# Recognition of Netrin-4 by a helical minibinder

The target is the laminin N-terminal domain of human Netrin-4: CEKACNPRMGNLALGRKLWADTTCGQNATELYCFYSENTDLTCRQPKCDKCNAAYPHLAHLPSAMADSSFRFPRTWWQSAEDVHREKIQLDLEAEFYFTHLIVMFKSPRPAAMVLDRSQDFGKTWKPYKYFATNCSATFGLEDDVVKKGAICTSKYSSPFPCTGGEVIFKALSPPYDTENPYSAKVQEQLKITNLRVQLLKRQSCPCQRNDLNEEPQHFTHYAIYDFIVKGS

The starting design is an 80-residue minibinder: LSPEQRFRRAKNQIIALLRKYVPNKDQQKFLIEMLNKNEREIKYGDLNYAMMLEEIAREFAESVGNEELRRKLEDIVRRA

Modelled complex:
Amino acid sequence: CEKACNPRMGNLALGRKLWADTTCGQNATELYCFYSENTDLTCRQPKCDKCNAAYPHLAHLPSAMADSSFRFPRTWWQSAEDVHREKIQLDLEAEFYFTHLIVMFKSPRPAAMVLDRSQDFGKTWKPYKYFATNCSATFGLEDDVVKKGAICTSKYSSPFPCTGGEVIFKALSPPYDTENPYSAKVQEQLKITNLRVQLLKRQSCPCQRNDLNEEPQHFTHYAIYDFIVKGS
Amino acid sequence: LSPEQRFRRAKNQIIALLRKYVPNKDQQKFLIEMLNKNEREIKYGDLNYAMMLEEIAREFAESVGNEELRRKLEDIVRRA
Repeated sequence: CEKACNPRMGNLALGRKLWADTTCGQNATELYCFYSENTDLTCRQPKCDKCNAAYPHLAHLPSAMADSSFRFPRTWWQSAEDVHREKIQLDLEAEFYFTHLIVMFKSPRPAAMVLDRSQDFGKTWKPYKYFATNCSATFGLEDDVVKKGAICTSKYSSPFPCTGGEVIFKALSPPYDTENPYSAKVQEQLKITNLRVQLLKRQSCPCQRNDLNEEPQHFTHYAIYDFIVKGS
Repeated sequence: LSPEQRFRRAKNQIIALLRKYVPNKDQQKFLIEMLNKNEREIKYGDLNYAMMLEEIAREFAESVGNEELRRKLEDIVRRA
């Protein structure tokens, strides 16, 4: 698996069709609030801003997930407010060998999400991995934190850190990290034409300022700094 | 030295350069945090340390836009 074992530098998503179901401010200016690195300060003094997809300085389009992750100030994609389910899709329009996905969230990481792929230009989809705070309750699946090689994991589904949390997926991992990664079977499994992340359930970052368990107003979105796809 | 040890040595040299060549304290802090984040991603993702070091150095040079820094980062990568 020379191509699949030696990923190219950079991000396969750069310059490719990367899209999402919604974008903040697509129809009208939206107010949103966000978590900072200091969770205690965020809970006491929430910071809020406006988004509008028609104005570049207020826009948080899907392409902002695939630009340089070292850009300062940072860029990100943001969904509309109050969206429960969201889809992020990368259409490569050719065959590539997929090795890694790294997603860095600006919002808290989802309570449930799925990574799947297509090998036939979006006609059919097969899952790579499920992610949930509770794999059994959410998907009826075993958790690979407890049973190695399970298709679901809770490893990346904590709401903490409230911002800057990562999801890391390595395609050559159990059950696909067999003794022969160069086999035609393993290599064919890594071949993709499309990659899709389905964001199925938001979660909020808990604050100690009250005993209500409601999701705070204006924090009801997904936001992603980086959507990094490694492969060849 | 192992590839991880070579990366850590280069990382310390890069941090020193960032403190010297990046006067904006918010950008400096961000780039150091990104370097630490990338080190974790390389380890947990089982990525290639040498290849990722080259990518990180290039990205830092482009983000800062200082030609002297670029040349010094390239030297660190070459020696690592």

The target site combines a loop bearing F70 and F72 with a strand surface that includes H100, I102, M104, E166, K170 and K230. Binder helices 2 and 3 surround target F70 with F30, M34, I56, E59 and F60, while binder K37, D46 and E55 form salt bridges to the strands.

All structures and binding outcomes here are computational estimates, and none has been measured. Each mutant is made from the current lead, the best design so far, and compared with it. Mutations always refer to the binder.

## Q27M/F30D

Relative to the starting design, Q27M/F30D is predicted to bind far worse. Q27 originally rests against target F72, and F30 lies among target F70, F72 and R74. The mutant cannot be placed reliably, so its contacts are unknown. A carboxylate is plausibly a poor substitute for a ring in this aromatic cluster, although Q27M may share the blame.

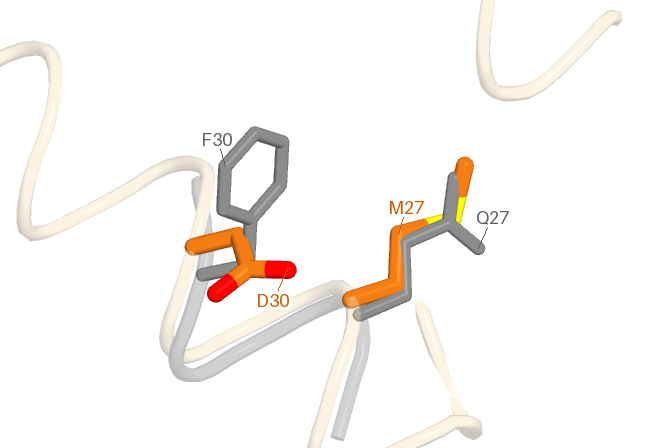
F30D and Q27M are shown with the old binder laid onto the new pose, old side chains gray and new ones orange; target residues, blue in other close-ups, are too distant to be drawn. Each close-up shows one of several predicted models, with close polar atoms joined by dashes; the text follows the consensus of the predictions, so the two can differ.

## D26I/K37R/N38G

The D26I/K37R/N38G mutant is expected to bind much less avidly than the current lead. K37 lies against target M104 and pairs with target E166, whereas R37 turns to target S69 and D226. I26 gives up the contact with target F72, and G38 loses a glancing one with target F70. The pose shifts, suggesting that the new polar bonds do not compensate for the original arrangement.

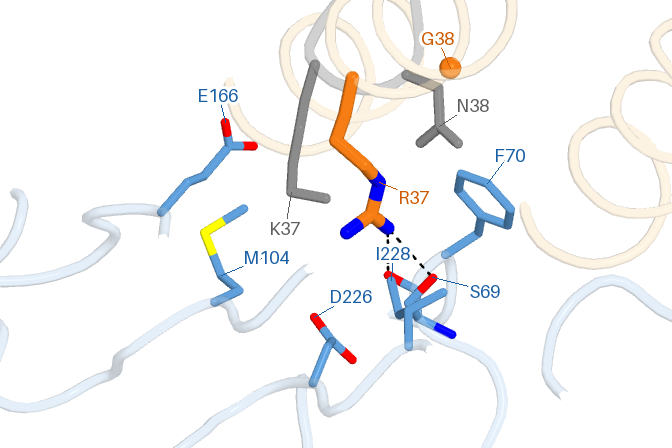
K37R and N38G are shown with target S69, F70, M104, E166, D226 and I228.

## E41K/E54V

Predicted binding strength for E41K/E54V seems lower than for the current lead, though with some doubt. K41 replaces a like-charge approach to target E166 with a salt bridge, and V54 gains contact with target M9. Both look favorable, but binder I56 leaves target F70 and binder M34 leaves target S69. These losses may outweigh the improved charge pairing.

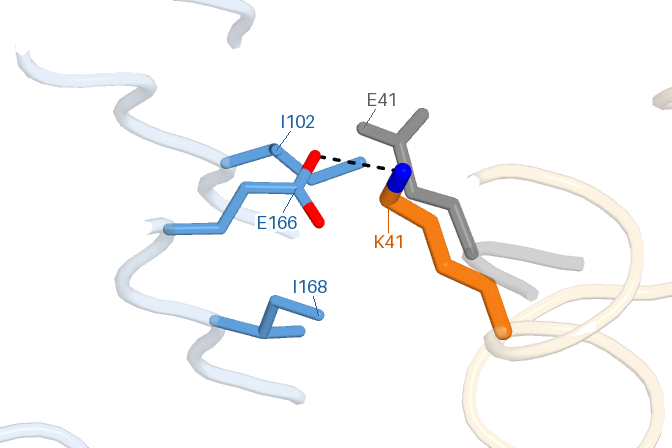
E41K is shown with target I102, E166 and I168.

## Q27L/F30V/K37I

Introduced into the binder, Q27L/F30V/K37I gives a computed affinity that is severely compromised. No dependable pose emerges. Valine lacks the broad ring that F30 presents to target F70, F72 and R74, and isoleucine cannot reproduce the K37 salt bridge to target E166. Attachment to both loop and strands may therefore suffer.

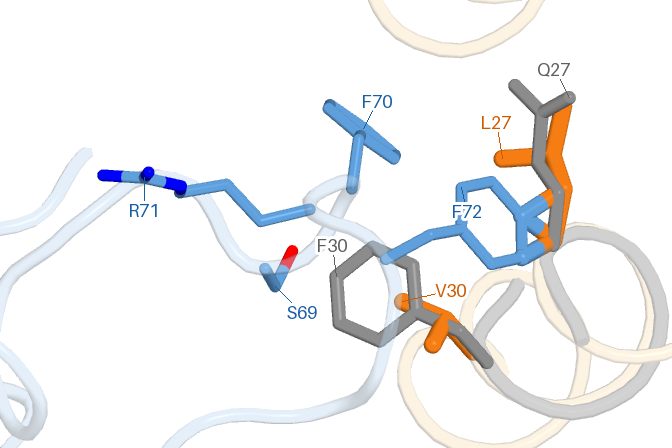
F30V and Q27L are shown with target S69, F70, R71 and F72, with the old binder laid onto the new pose.

## E55I/R58I

Relative to the current lead, E55I/R58I is predicted to bind far worse. On helix 3, E55 touches target M9 and pairs with target K230, while R58 has no stable partner. The mutant's placement is uncertain. Losing the salt bridge and making a charged stretch of helix hydrophobic are both possible causes.

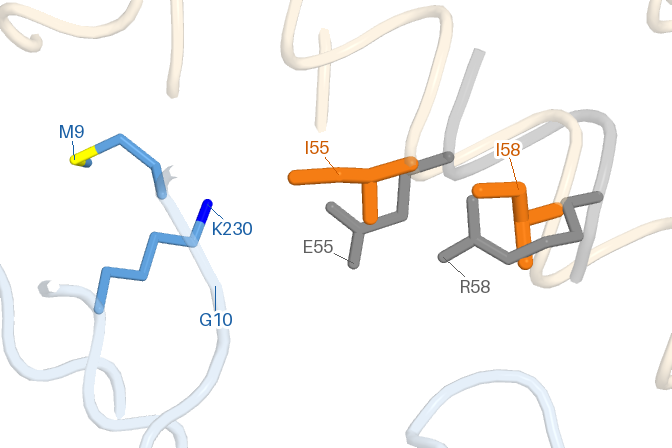
E55I and R58I are shown with target M9, G10 and K230.

## M34F/I56M

The M34F/I56M mutant is expected to bind much less avidly than the current lead. M34 and I56 approach target F70 from different helices, with M34 also touching target S69. Although both replacements are hydrophobic, the model finds no trustworthy binding mode. Shape may matter here, since a rigid ring cannot adapt as methionine does.

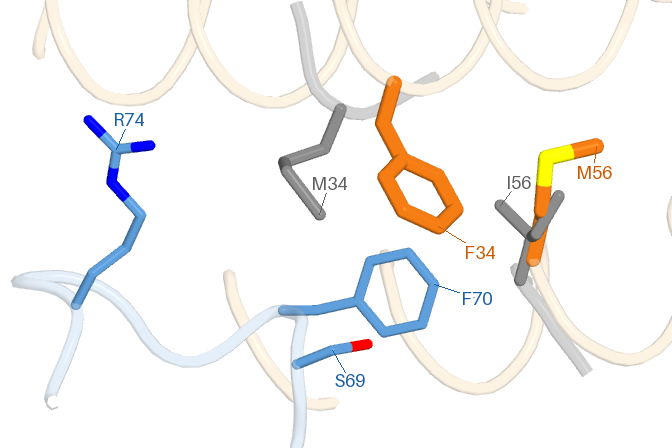
M34F and I56M are shown with target S69, F70 and R74.

## M51Y/E54R

Modelled binding strength for M51Y/E54R is lower than for the current lead. The original helix 3 residues hardly engage the target. Y51 now hydrogen-bonds to the backbone of target R8 and M9, and R54 also meets that methionine. Meanwhile, binder E41 loses its packing against target I102 and E166, and binder G45 its bond to target H100. The gain at one edge apparently costs contact with the strands.

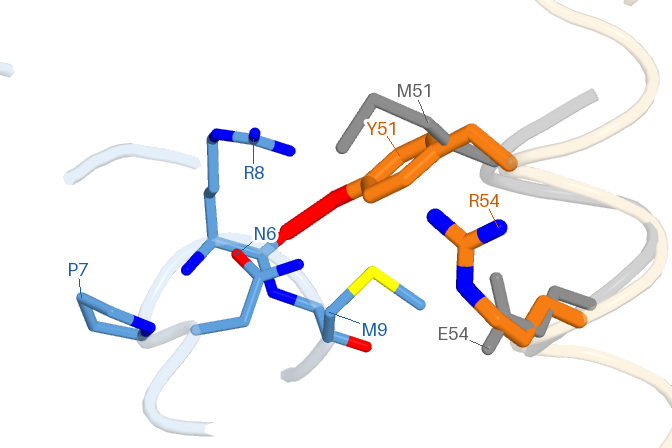
M51Y and E54R are shown with target N6, P7, R8 and M9.

## Q27W/M34H/E41K

Introducing Q27W/M34H/E41K sharply reduces the predicted affinity. In the lead, Q27 meets target F72, M34 meets target S69 and F70, and E41 meets target I102 and E166. The mutant has no reliable pose, so contacts cannot show which of these disturbances matters most. The starting design remains the lead.

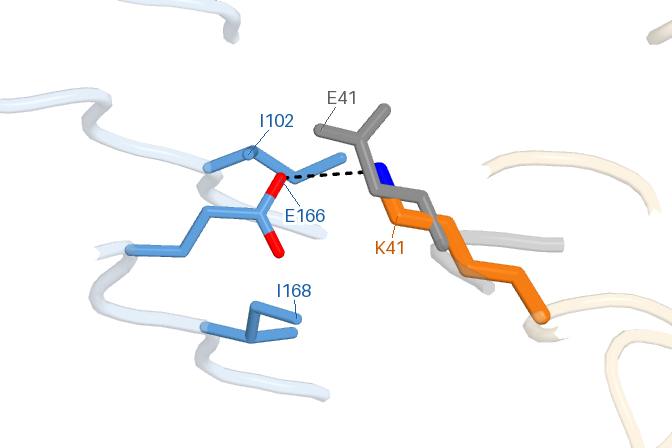
E41K is shown with target I102, E166 and I168.

## N38W/G45A

Relative to the current lead, N38W/G45A is predicted to bind better. N38, on helix 2, only grazes target F70, but W38 spans target F70, I102, M104 and I228. The indole thus covers a hydrophobic patch linking the loop to the strands. A45 retains the backbone hydrogen bond to target H100. Tryptophan is the likelier contributor, although neither mutation is tested alone. Both are carried forward.

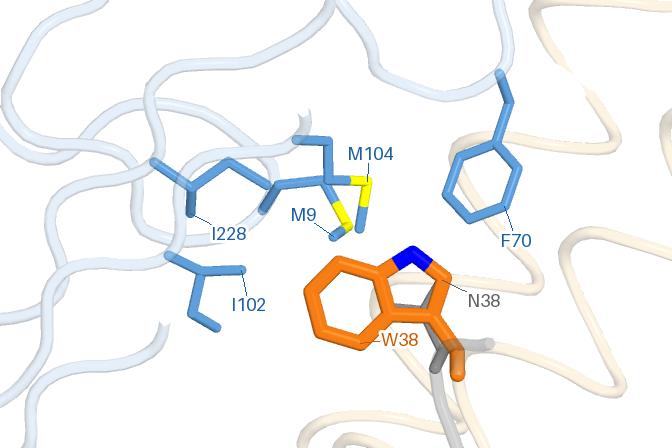
N38W is shown with target M9, F70, I102, M104 and I228.

## M34W/K37R/E62N

The M34W/K37R/E62N mutant is expected to bind far less avidly than the new lead. W34 adds contacts with target M9 and S69, but binder W38 loses target F70 and M104, as though two indoles a turn apart compete for space. R37 keeps the salt bridge to target E166 while approaching the like charge of target R74. N62 forfeits a salt bridge to target R8.

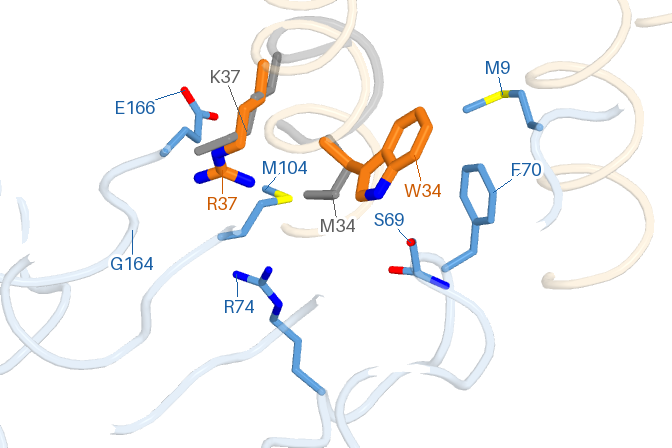
K37R and M34W are shown with target M9, S69, F70, R74, M104, G164 and E166.

## M34D/R58Y

Computed binding strength for M34D/R58Y is much lower than for the current lead. D34 still touches target F70, but sets a charge against the ring, which probably carries a desolvation cost. Y58 removes both a repulsion and a packing contact with target R8. Binder K37 also loses its hydrogen bond to the backbone of target G164.

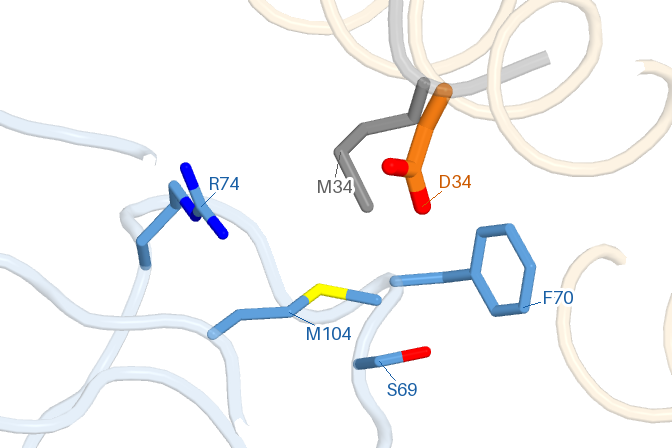
M34D is shown with target S69, F70, R74 and M104.

## F30H/S63E

With F30H/S63E, the predicted affinity is conserved. H30 keeps the phenylalanine's contacts with target F70, F72 and R74 and adds hydrogen bonds to the backbone of target S69 and R71, suggesting that a polar ring can serve here. At position 63, the hydrogen bond moves from the backbone of target F70 to that of target F72. Salt bridges to target K170 and K230 disappear, perhaps offsetting any gain. The lead is unchanged.

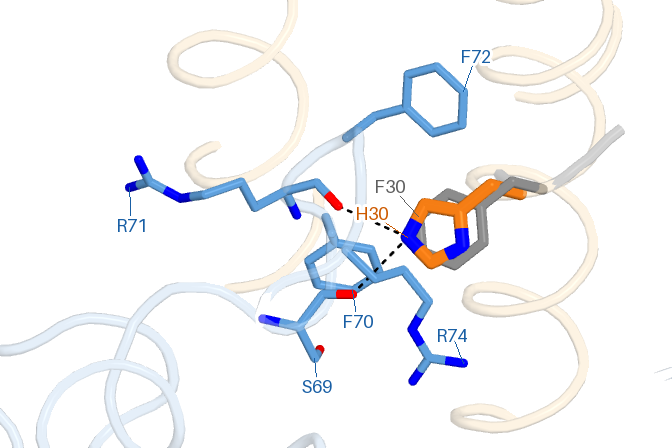
F30H is shown with target S69, F70, R71, F72 and R74.

## N24L/I56L/S63I

Relative to the current lead, N24L/I56L/S63I is predicted to bind about the same. L56 stays against target F70 and also reaches target M9. I63 exchanges a hydrogen bond to the backbone of target F70 for nonpolar contact, and loop residue 24 loses only a marginal touch on target F72. These modest trades seem to balance, and none is retained.

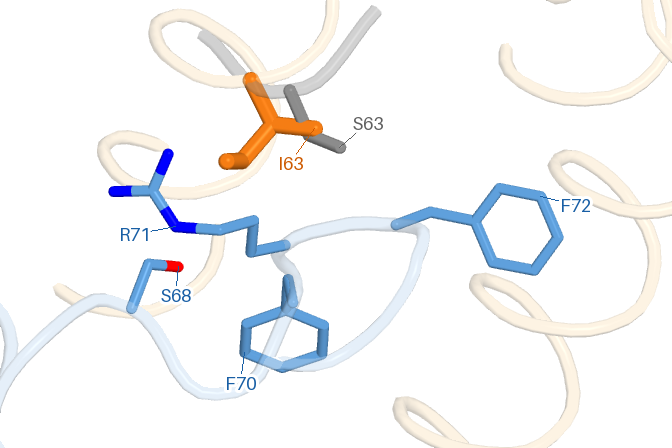
S63I is shown with target S68, F70, R71 and F72.

## D26F/M34S/I56F

The D26F/M34S/I56F mutant is expected to bind less avidly than the current lead. F26 makes less contact with target F72 than aspartate does. S34 and F56 both still meet target F70, but binder W38 loses target I102 and M104. Shrinking one side chain and enlarging another around the same ring may draw the tryptophan off the strands.

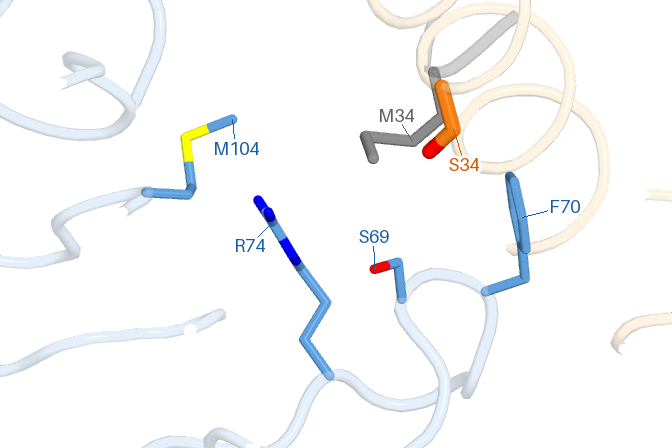
M34S is shown with target S69, F70, R74 and M104.

## M34Q/E41I/E62D

Predicted binding strength for M34Q/E41I/E62D is higher than for the current lead. Q34, close to methionine in length and flexibility, stays against target F70 and adds hydrogen bonds to target S69. I41 removes the negative charge beside target E166 and packs against target I102, E166 and I168, a largely nonpolar patch. D62 preserves the salt bridge to target R8. The individual contributions are unresolved, and all three mutations enter the lead.

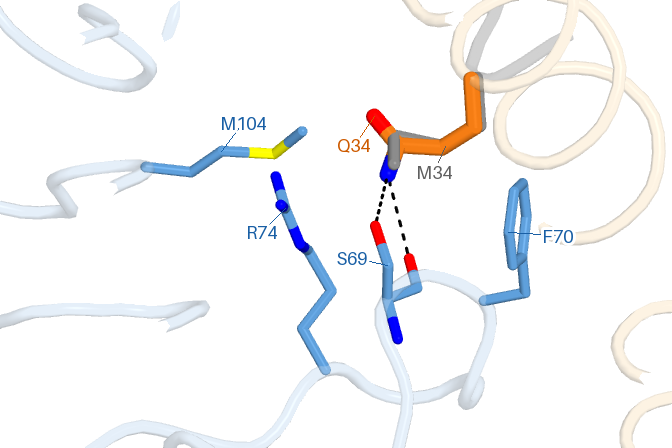
M34Q is shown with target S69, F70, R74 and M104.

## N24V/I56Y/F60W

Introduced into this lead, N24V/I56Y/F60W compromises the modelled affinity. Y56 and W60 remain on target F70, but position 56 loses target M9 and V24 no longer brushes target F72. On helix 2, binder K37 loses its bonds to target G164 and E166 and comes near target R74. The larger rings may be disturbing how the neighboring helix sits.

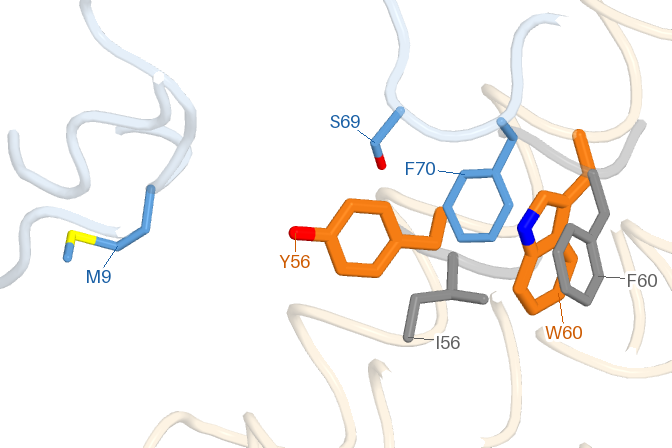
I56Y and F60W are shown with target M9, S69 and F70.

## L35A/Y44E/F60I

Relative to the current lead, L35A/Y44E/F60I is predicted to bind better. Y44 hydrogen-bonds to target K155 and Y156. E44 forms a salt bridge with that lysine while keeping the bond to target Y156 and contact with target I168. I60 still packs against target F70, which A35, like leucine, only skims. The charge pair is the clearest explanation, though the smaller side chains may also help. All three mutations are carried forward.

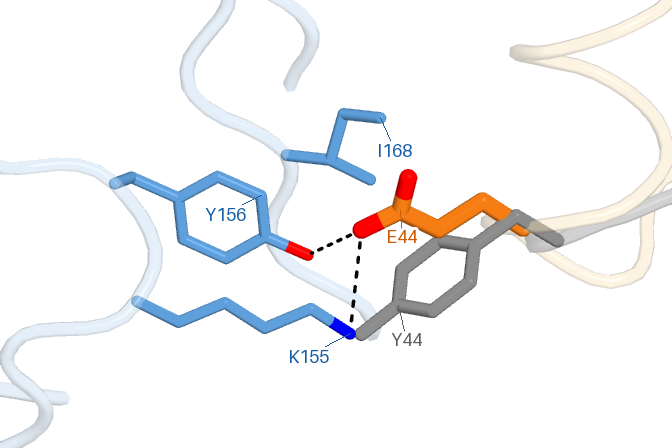
Y44E is shown with target K155, Y156 and I168.

## I41N/A45Y/R58V

The I41N/A45Y/R58V mutant is expected to bind less avidly than the current lead. N41 hydrogen-bonds to target E166 but abandons target I102 and I168. Y45 takes over those contacts, yet binder K37 loses target M104 and G164. Position 58 has no lasting contact before or after. Covering this patch with tyrosine from the next helical turn appears less effective than covering it with I41.

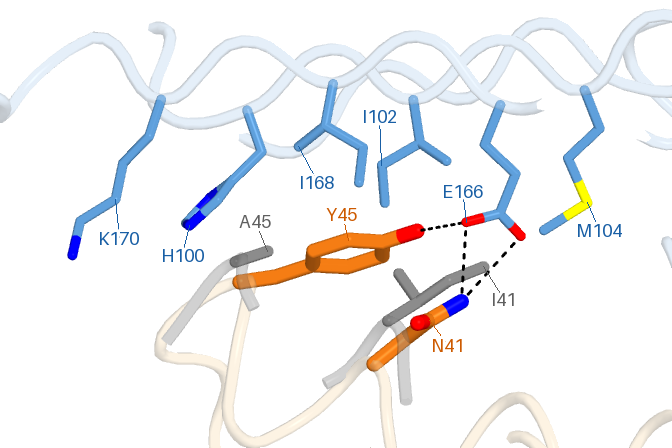
A45Y and I41N are shown with target H100, I102, M104, E166, I168 and K170.

## Q34M/N36H/D46G

Computed binding strength for Q34M/N36H/D46G seems level with the current lead. M34 trades the hydrogen bond to target S69 for packing against target M104, while keeping target F70. Position 36 stays off the interface, and loop position 46 remains at its fringe. Methionine and glutamine thus look roughly interchangeable, which hints that E41I matters more than M34Q in their earlier joint gain. These mutations are not retained.

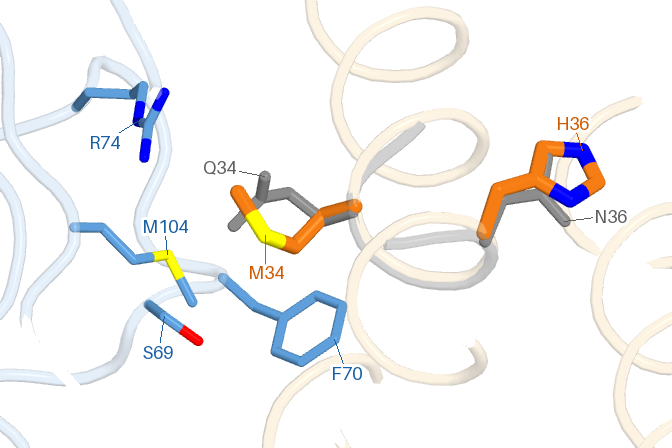
Q34M and N36H are shown with target S69, F70, R74 and M104.

## The resulting design

The best design combines N38W/G45A, M34Q/E41I/E62D and L35A/Y44E/F60I. It has a confidently modelled interface and is predicted to bind far better than the start.

Its sequence is: LSPEQRFRRAKNQIIALLRKYVPNKDQQKFLIEQANKWERIIKEADLNYAMMLEEIAREIADSVGNEELRRKLEDIVRRA

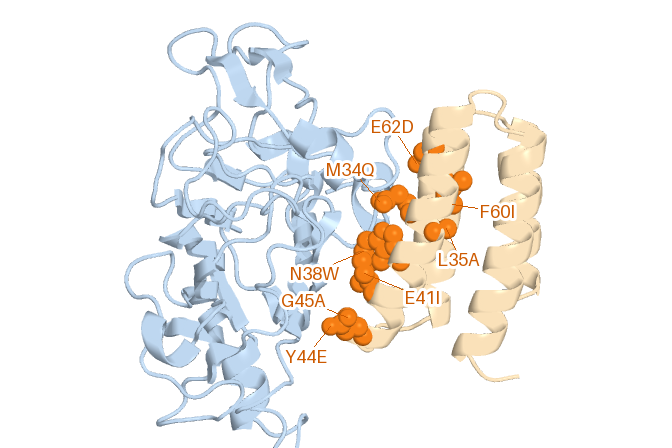
The whole final complex is shown with the target pale blue, the binder pale orange and the side chains that differ from the start as orange spheres.

## What Netrin-4 asks of a binder

Because the mutations come in groups, preferences at single positions are inferences. At the target's F70 and F72 loop, the predictions favor a ring at binder position 30, either phenylalanine or histidine, and a flexible, uncharged methionine or glutamine at 34. Aliphatic residues suffice on helix 3, with isoleucine or leucine at 56 and isoleucine at 60.

Across the target's strands, they favor tryptophan at binder position 38 and isoleucine at 41, with a small residue at 45 whose backbone bonds to target H100. Complementary charges border this hydrophobic center: binder K37, E44 and E55 pair with target E166, K155 and K230, respectively.

The predictions disfavor aspartate at binder positions 30 and 34, rings at 34 and 56, and replacement of K37. Above all, they favor adding contacts in ways that leave the packing around target F70 and the seating of helix 2 on the strands intact.